# Mutating an antibody Fv against L-ectoine synthase

The binder covered a surface of bacterial L-ectoine synthase made up of a short helix near the N-terminus, several strands and their adjoining loops. Nonpolar patches there alternated with acidic side chains and exposed backbone groups.

Target sequence: MIVRYAEQEVNGPNYSTFETGTSLRLLTRVDGVGFSFHDTHLLANSTLNLWYKNHIEANYIIEGEGELENLETGEVFPVRPGFMYTLDKNDRHQMRTTTAMRIICVFTPALVGSEKHDQDGSYPLL

Starting Fv: VH: EVQLVESGGGLVQPGGSLRLSCAASGFTDNFKLYHWVRQAPGKGLEWVAYILADSNNKSYADSVKGRFTISADTSKNTAYLQMNSLRAEDTAVYYCARQTYPSWLSLAYWGQGTLVTVSS VL: DIQMTQSPSSLSASVGDRVTITCRASQSSVSYVAWYQQKPGKAPKLLIYSTSSLQSGVPSRFSGSRSGTDFTLTISSLQPEDFATYYCQQGNSDPWTFGQGTKVEIK

Structure prediction before any mutation:
Amino acid sequence: MIVRYAEQEVNGPNYSTFETGTSLRLLTRVDGVGFSFHDTHLLANSTLNLWYKNHIEANYIIEGEGELENLETGEVFPVRPGFMYTLDKNDRHQMRTTTAMRIICVFTPALVGSEKHDQDGSYPLL
Amino acid sequence: EVQLVESGGGLVQPGGSLRLSCAASGFTDNFKLYHWVRQAPGKGLEWVAYILADSNNKSYADSVKGRFTISADTSKNTAYLQMNSLRAEDTAVYYCARQTYPSWLSLAYWGQGTLVTVSS
Amino acid sequence: DIQMTQSPSSLSASVGDRVTITCRASQSSVSYVAWYQQKPGKAPKLLIYSTSSLQSGVPSRFSGSRSGTDFTLTISSLQPEDFATYYCQQGNSDPWTFGQGTKVEIK
Repeated sequence: MIVRYAEQEVNGPNYSTFETGTSLRLLTRVDGVGFSFHDTHLLANSTLNLWYKNHIEANYIIEGEGELENLETGEVFPVRPGFMYTLDKNDRHQMRTTTAMRIICVFTPALVGSEKHDQDGSYPLL
Repeated sequence: EVQLVESGGGLVQPGGSLRLSCAASGFTDNFKLYHWVRQAPGKGLEWVAYILADSNNKSYADSVKGRFTISADTSKNTAYLQMNSLRAEDTAVYYCARQTYPSWLSLAYWGQGTLVTVSS
Repeated sequence: DIQMTQSPSSLSASVGDRVTITCRASQSSVSYVAWYQQKPGKAPKLLIYSTSSLQSGVPSRFSGSRSGTDFTLTISSLQPEDFATYYCQQGNSDPWTFGQGTKVEIK
């Protein structure tokens, strides 16, 4: 059994800041469970262009409102609490926040915990 | 000990300019989201602006858009507020404040404030 | 812009009283409210974040709650050091907004 408190992890190596917010990686590769688990916070009025070439990501919205666009198809989905989406085919996508947003994110394969998005919006394999 | 120290307040004529500084020390987290909040004499709190220090992500109150510019120098752990075209209604104590995890969408740390007086 | 409307604007109470301050958000998109205490000549101090979470070092007599768009700060047993002005605040949407404040006076 693995247990963690987010406020105890925020000053460690598994807390990453980026242009539009933060990602706290509460489970990482060294935990050996096959996926990583993230508590992600985004600022209001932000636009993120993302393309996970090396990972599948599932996302669950805890708080906030915005839009998700599939950049391959042009389809746009309203984002609100209780919305889930999974990038299962390396889908290029754009998240646009209207309000501040909190997202629970799961990646497979697991992140090491120190990764930052590259210029394409992907996490590198480490 | 974490600390925010504002400086740069003073007396200025309408139409003038001032630059406020907020020096941060003792913070260990990497989430450097600085805010300016002001309070006119005898009045309530009014949010002015925020900046995420390592990015161009900024936000302003409508009352200051086009006149005030928030900025940061992460190498100096300092945030700034450039105030141009100052008006009498900008007279206030200006507080620097900082978000931190887990107090999301709230201001856990405040400086002592610096007084700006805009008067003929 | 989201308006945060506090009530009452002021109140007087005795030491030991239960005090309740209400803050109404103009939109249901507000889900996280913070509460601050400010004493004369001092910076505001965070009491409650995320509607109901107590900030470190704040006495347990302070609590926060929500019902719909109404947010409440409660002081369960008022102490002499609780003389201050209290503000609610939202940051769910930009611009961030504060309530107009509630002055609490101790008889």

Numbering is sequential along each chain, and binder residues are marked VH or VL. Every structure and binding outcome here was computed, with nothing measured experimentally.

At the outset, VH Tyr101 lay against target Ala6, Glu7, Val10, Leu24 and His41 and hydrogen-bonded to Asp39. VH also reached target Tyr15 and Leu43, while VL met Glu63 and Ala100. Each candidate was built from, and compared with, the current lead.

## 1. VL positions 32 and 92

Mutating VL Tyr32 to Ser and VL Asn92 to Tyr left predicted binding about the same. Position 32, in CDR-L1, lost its packing against target Glu63. In CDR-L3, Tyr92 kept the backbone hydrogen bond to target Ala100, bonded to Glu63 and packed against it and Thr99. With VH contacts also shifting, gains and losses apparently balanced. The starting design remained the lead.

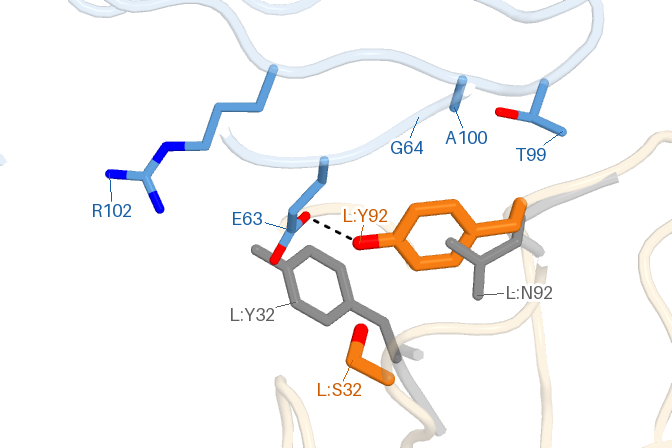
VL Asn92 to Tyr and Tyr32 to Ser near target Glu63, Thr99 and Ala100, with old side chains gray, new ones orange and target residues blue. Throughout, dashed lines are the polar contacts of just the one model drawn; the text counts only contacts that most of the models share.

## 2. VL position 32

VL Tyr32 to Ser alone was predicted to strengthen binding. A small hydroxyl side chain now hydrogen-bonded to target Glu63, and VL Ser31 added packing there. The carboxylate probably suited a compact donor better than a ring. Ser32 had made no such bond alongside Tyr92, which may explain the earlier tie. This candidate became the current lead.

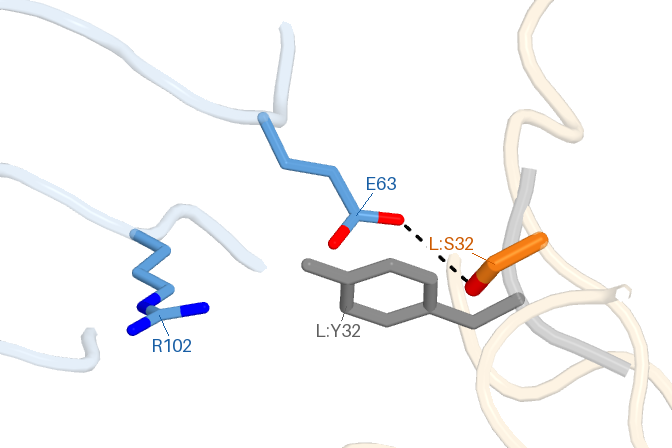
VL Tyr32 to Ser beside target Glu63 and Arg102.

## 3. VH positions 52 and 104

The candidate with VH Leu52 to Tyr and VH Trp104 to Phe was far inferior by the score and was discarded. In CDR-H2, Tyr52 kept leucine's contacts with target Thr17, Gly21 and Leu43 and added a hydrogen bond to the Gly21 backbone. In CDR-H3, Phe104 still met target His41 and Ala100. These contacts did not explain the large decline.

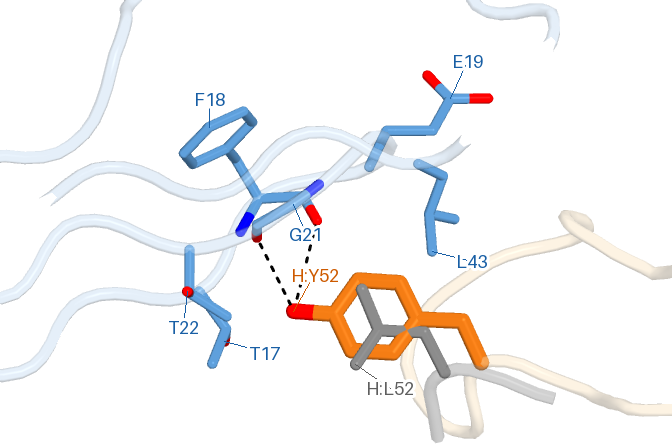
VH Leu52 to Tyr among target Thr17, Gly21 and Leu43.

## 4. VH position 30

VH Asn30 to Phe, in CDR-H1, made no clear difference to the score. The ring kept the packing against target Tyr15 and also reached Gly12, but this extra loop contact seemed to offer little. Asn30 stayed.

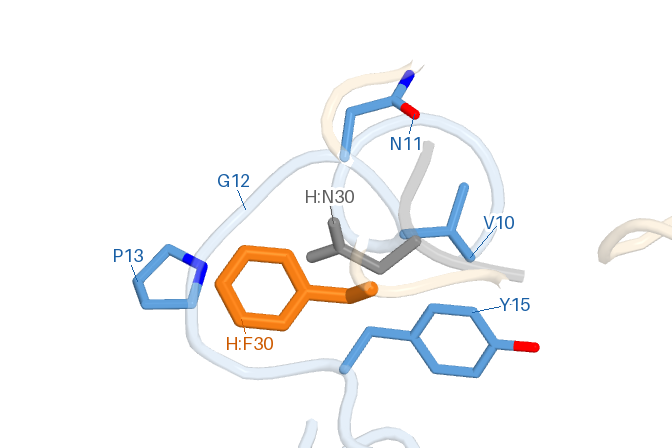
VH Asn30 to Phe near target Gly12 and Tyr15.

## 5. VH position 105

Changing VH Leu105 to Phe was predicted to weaken binding. This CDR-H3 leucine had rested on target Ala100, whereas phenylalanine also pressed against Glu63. A nonpolar ring may have shielded the carboxylate from water without supplying a hydrogen bond. Leucine was retained.

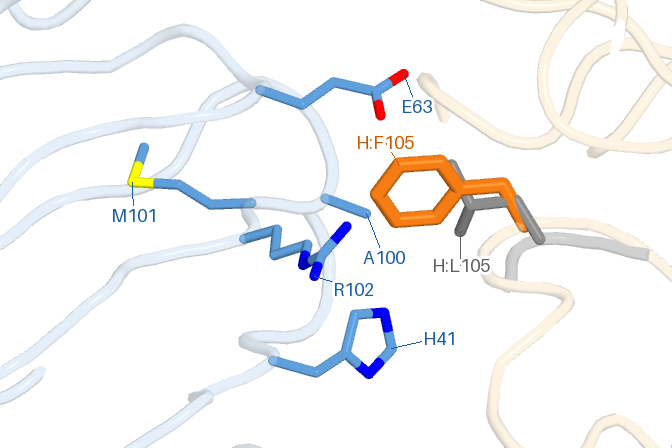
VH Leu105 to Phe near target Glu63 and Ala100.

## 6. VH position 33

With VH Leu33 to Ile, predicted binding was essentially unchanged. Both isomers only grazed target Leu43 from CDR-H1, so moving the branch point probably mattered little. The current lead stood.

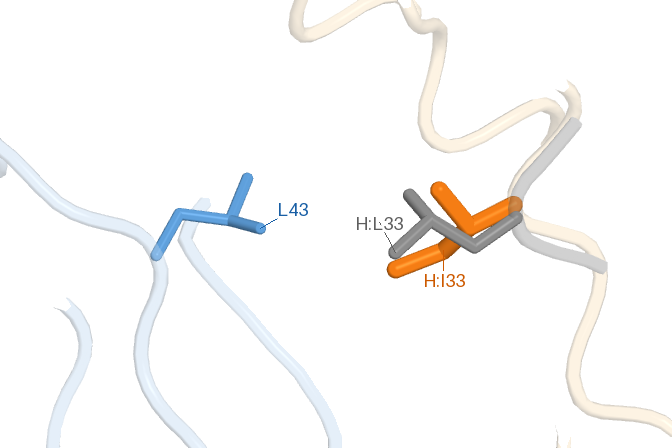
VH Leu33 to Ile opposite target Leu43.

## 7. VH position 52 and VL position 31

Together, VH Leu52 to Trp and VL Ser31 to Tyr were inferior by the score, and neither was kept. Trp52 bonded to the target Phe18 backbone but gave up Gly21 and Leu43. VL Tyr31 packed against target Glu63 and Gly64 and bonded to the Ala100 backbone, while VL positions 31, 32 and 92 all lost their hydrogen bonds to Glu63. Either ring could have disrupted a fit suited to smaller residues.

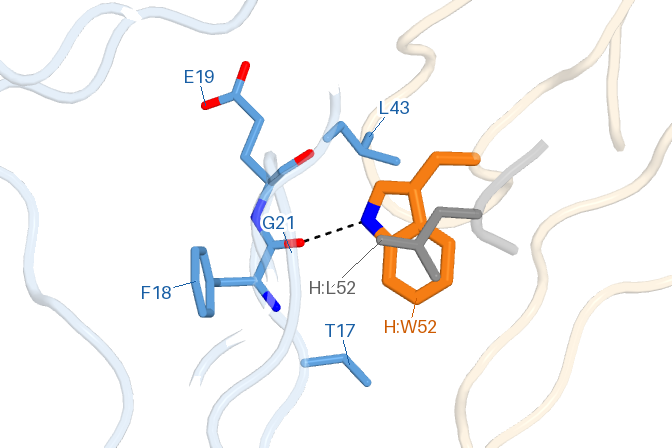
VH Leu52 to Trp near target Thr17, Phe18 and Leu43.

## 8. VH positions 31 and 102

VH Phe31 to Tyr with VH Pro102 to Tyr was predicted to strengthen binding. Tyr31, in CDR-H1, stayed against target Tyr15 and Thr22 and now reached His41 with packing and a hydrogen bond. Tyr102, in CDR-H3, only brushed target Glu7, where proline had packed. Nearby, VH Trp104 gained a hydrogen bond to target Glu63 and contact with Met101. The added hydroxyl or an adjusted loop could have been responsible, and both mutations entered the current lead.

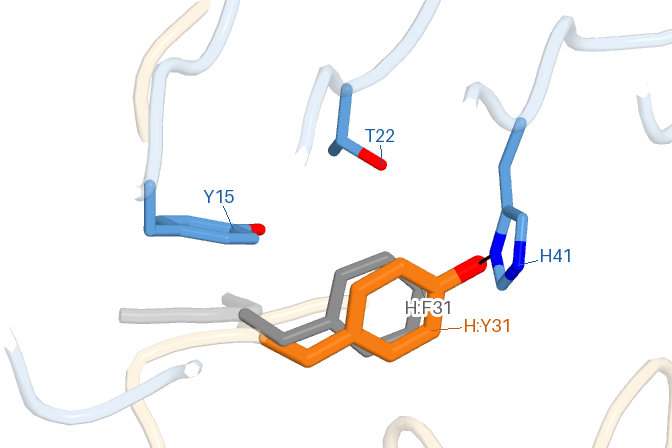
VH Phe31 to Tyr among target Tyr15, Thr22 and His41.

## 9. VH positions 31 and 104

Reverting VH Tyr31 to Phe while changing VH Trp104 to Phe weakened predicted binding. Phe31 held only target Tyr15, losing Thr22 and His41. Phe104 kept target His41 and Ala100 but lost Glu63, Met101 and Arg102. Each mutation removed a hydrogen-bonding group and shrank a side chain, so either might have contributed. Both were rejected.

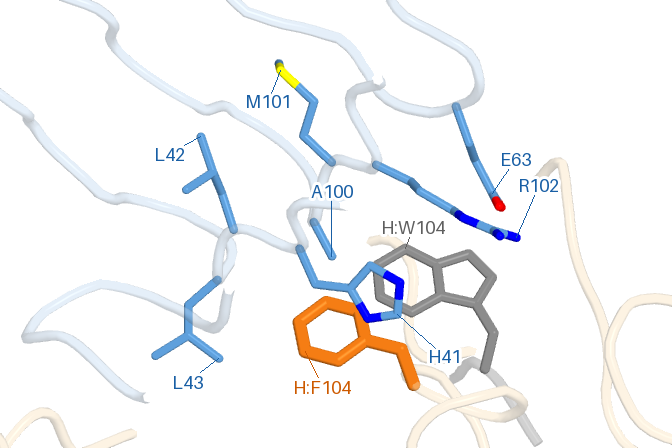
VH Trp104 to Phe near target His41, Glu63, Ala100 and Met101.

## 10. VH positions 54 and 101

VH Asp54 to Gln and VH Tyr101 to His scored about level with the current lead, which was kept. Gln54, in CDR-H2, packed against target Thr17 as aspartate had. His101, in CDR-H3, preserved the hydrogen bond to target Asp39, traded Ala6 for Tyr15 and added a bond to Thr22. That may have offset VH Tyr31 losing target His41.

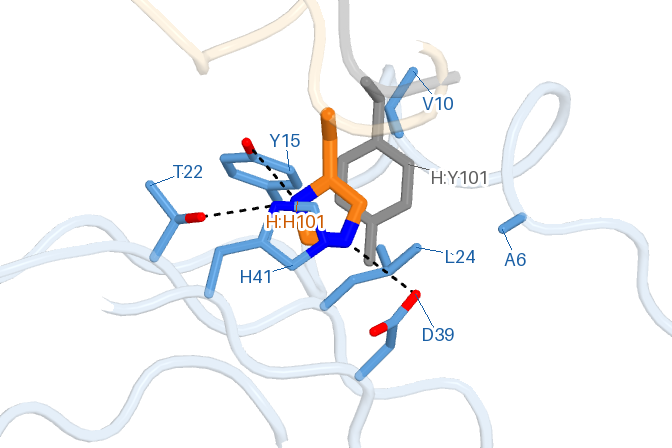
VH Tyr101 to His among target Tyr15, Thr22, Asp39 and His41.

## 11. VH position 33 and VL position 94

Combining VH Leu33 to Tyr with VL Asp94 to Glu was predicted to weaken binding greatly. Tyr33 packed against target Leu43 while VH Leu52 lost that contact, suggesting competition for space. Glu94, in CDR-L3, met target Ala44 just as aspartate had. Crowding was plausible, but the mutations were not tested separately, and both were dropped.

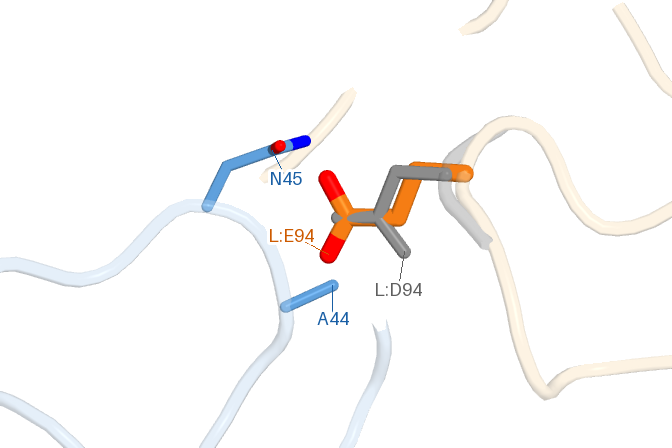
VL Asp94 to Glu beside target Ala44 and Asn45.

## 12. VH position 33 and VL position 29

The score hardly moved with VH Leu33 to Met and VL Ser29 to Asn. Flexible methionine packed against target Leu43 without displacing VH Leu52 from it, and Asn29, in CDR-L1, made firmer contact with target Thr99. Against these gains, VH Tyr31 lost target His41 and VH Leu52 lost Thr22. Neither mutation was adopted.

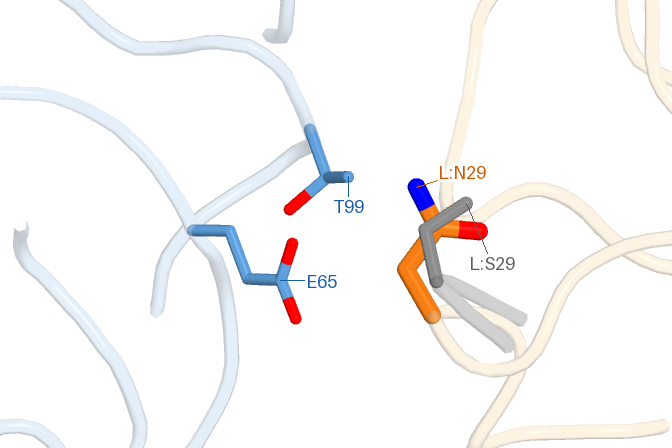
VL Ser29 to Asn near target Glu65 and Thr99.

## 13. VH position 104 and VL position 91

VH Trp104 to Tyr paired with VL Gly91 to Phe proved far inferior by the score and was set aside. The complex could not be modelled reliably, so the new contacts were unknown. The pair removed a broadly engaged indole and put a ring where a CDR-L3 glycine had skimmed target Ala100. Either could have upset the fit.

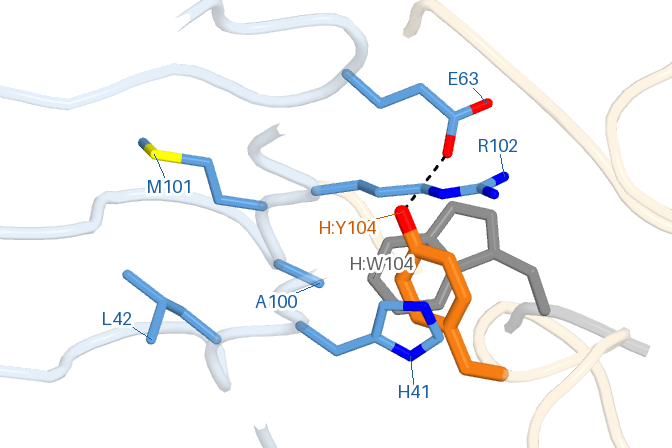
VH Trp104 to Tyr with target His41, Glu63 and Ala100.

## 14. VH positions 55 and 101

Predicted binding weakened sharply with VH Ser55 to Asn and VH Tyr101 to Lys. Asn55, in CDR-H2, still packed against target Glu19. Lys101 bonded to the backbone of target Asp39 and reached Tyr15, but no longer packed against Ala6, Asp39 or His41; VH Tyr31 also lost His41. Since histidine had been tolerated, the site may favor a polar ring, although Asn55 could not be excluded as a cause. The current lead stood.

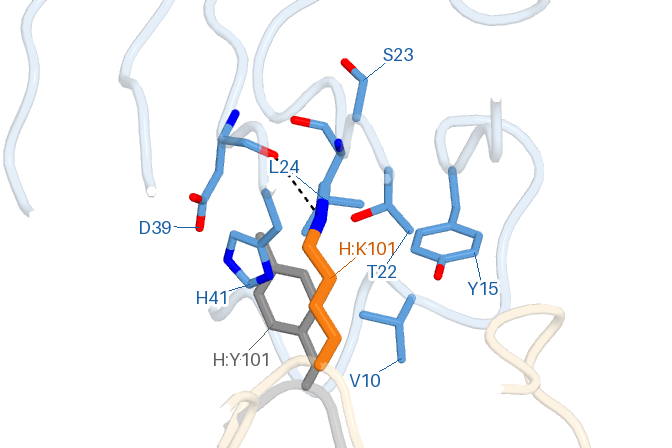
VH Tyr101 to Lys among target Val10, Leu24, Asp39 and His41.

## 15. VL positions 93 and 94

The candidate carrying VL Ser93 to Tyr and VL Asp94 to Asn was superior by the score. In CDR-L3, Tyr93 packed against target Thr99, which serine had scarcely reached. Asn94 loosened the contact with target Ala44 and brushed Asn45, while removing a negative charge near an acidic target. Added packing or reduced repulsion might explain the gain, and both mutations were kept.

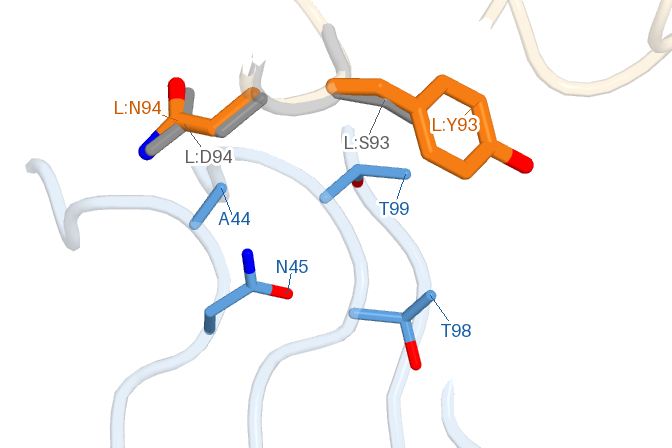
VL Asp94 to Asn and Ser93 to Tyr near target Ala44, Asn45 and Thr99.

## The resulting design

Candidate 15 was the best overall, with a confidently modelled interface and much stronger predicted binding than the start. It carried VH Phe31 to Tyr and Pro102 to Tyr, plus VL Tyr32 to Ser, Ser93 to Tyr and Asp94 to Asn.

Final Fv: VH: EVQLVESGGGLVQPGGSLRLSCAASGFTDNYKLYHWVRQAPGKGLEWVAYILADSNNKSYADSVKGRFTISADTSKNTAYLQMNSLRAEDTAVYYCARQTYYSWLSLAYWGQGTLVTVSS VL: DIQMTQSPSSLSASVGDRVTITCRASQSSVSSVAWYQQKPGKAPKLLIYSTSSLQSGVPSRFSGSRSGTDFTLTISSLQPEDFATYYCQQGNYNPWTFGQGTKVEIK

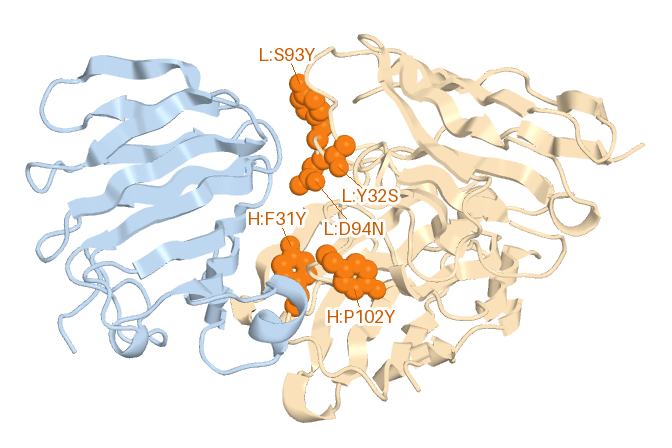
The final complex, with the target pale blue, the binder pale orange and the mutated side chains as orange spheres.

## What the target wants from a binder

The predictions favored rings with hydrogen-bonding groups around target His41: tyrosine at VH 31, tyrosine or histidine at VH 101 facing Asp39, and tryptophan at VH 104 reaching Glu63 and Met101. Target Glu63 suited small polar neighbors at VL 31, 32 and 92. Moderate aliphatic side chains fitted at VH 33 and 52 near target Leu43 and at VH 105 over Ala100. Tyrosine at VL 93, paired with neutral Asn94, was favored beside target Thr99.

The predictions argued against phenylalanine at VH 105. Less certainly, because these mutations came in pairs, they disfavored replacing VH Trp104, lysine at VH 101, glutamate at VL 94, and bulky rings at VH 33, VH 52, VL 31 or VL 91. Extra contacts alone did not reliably strengthen predicted binding.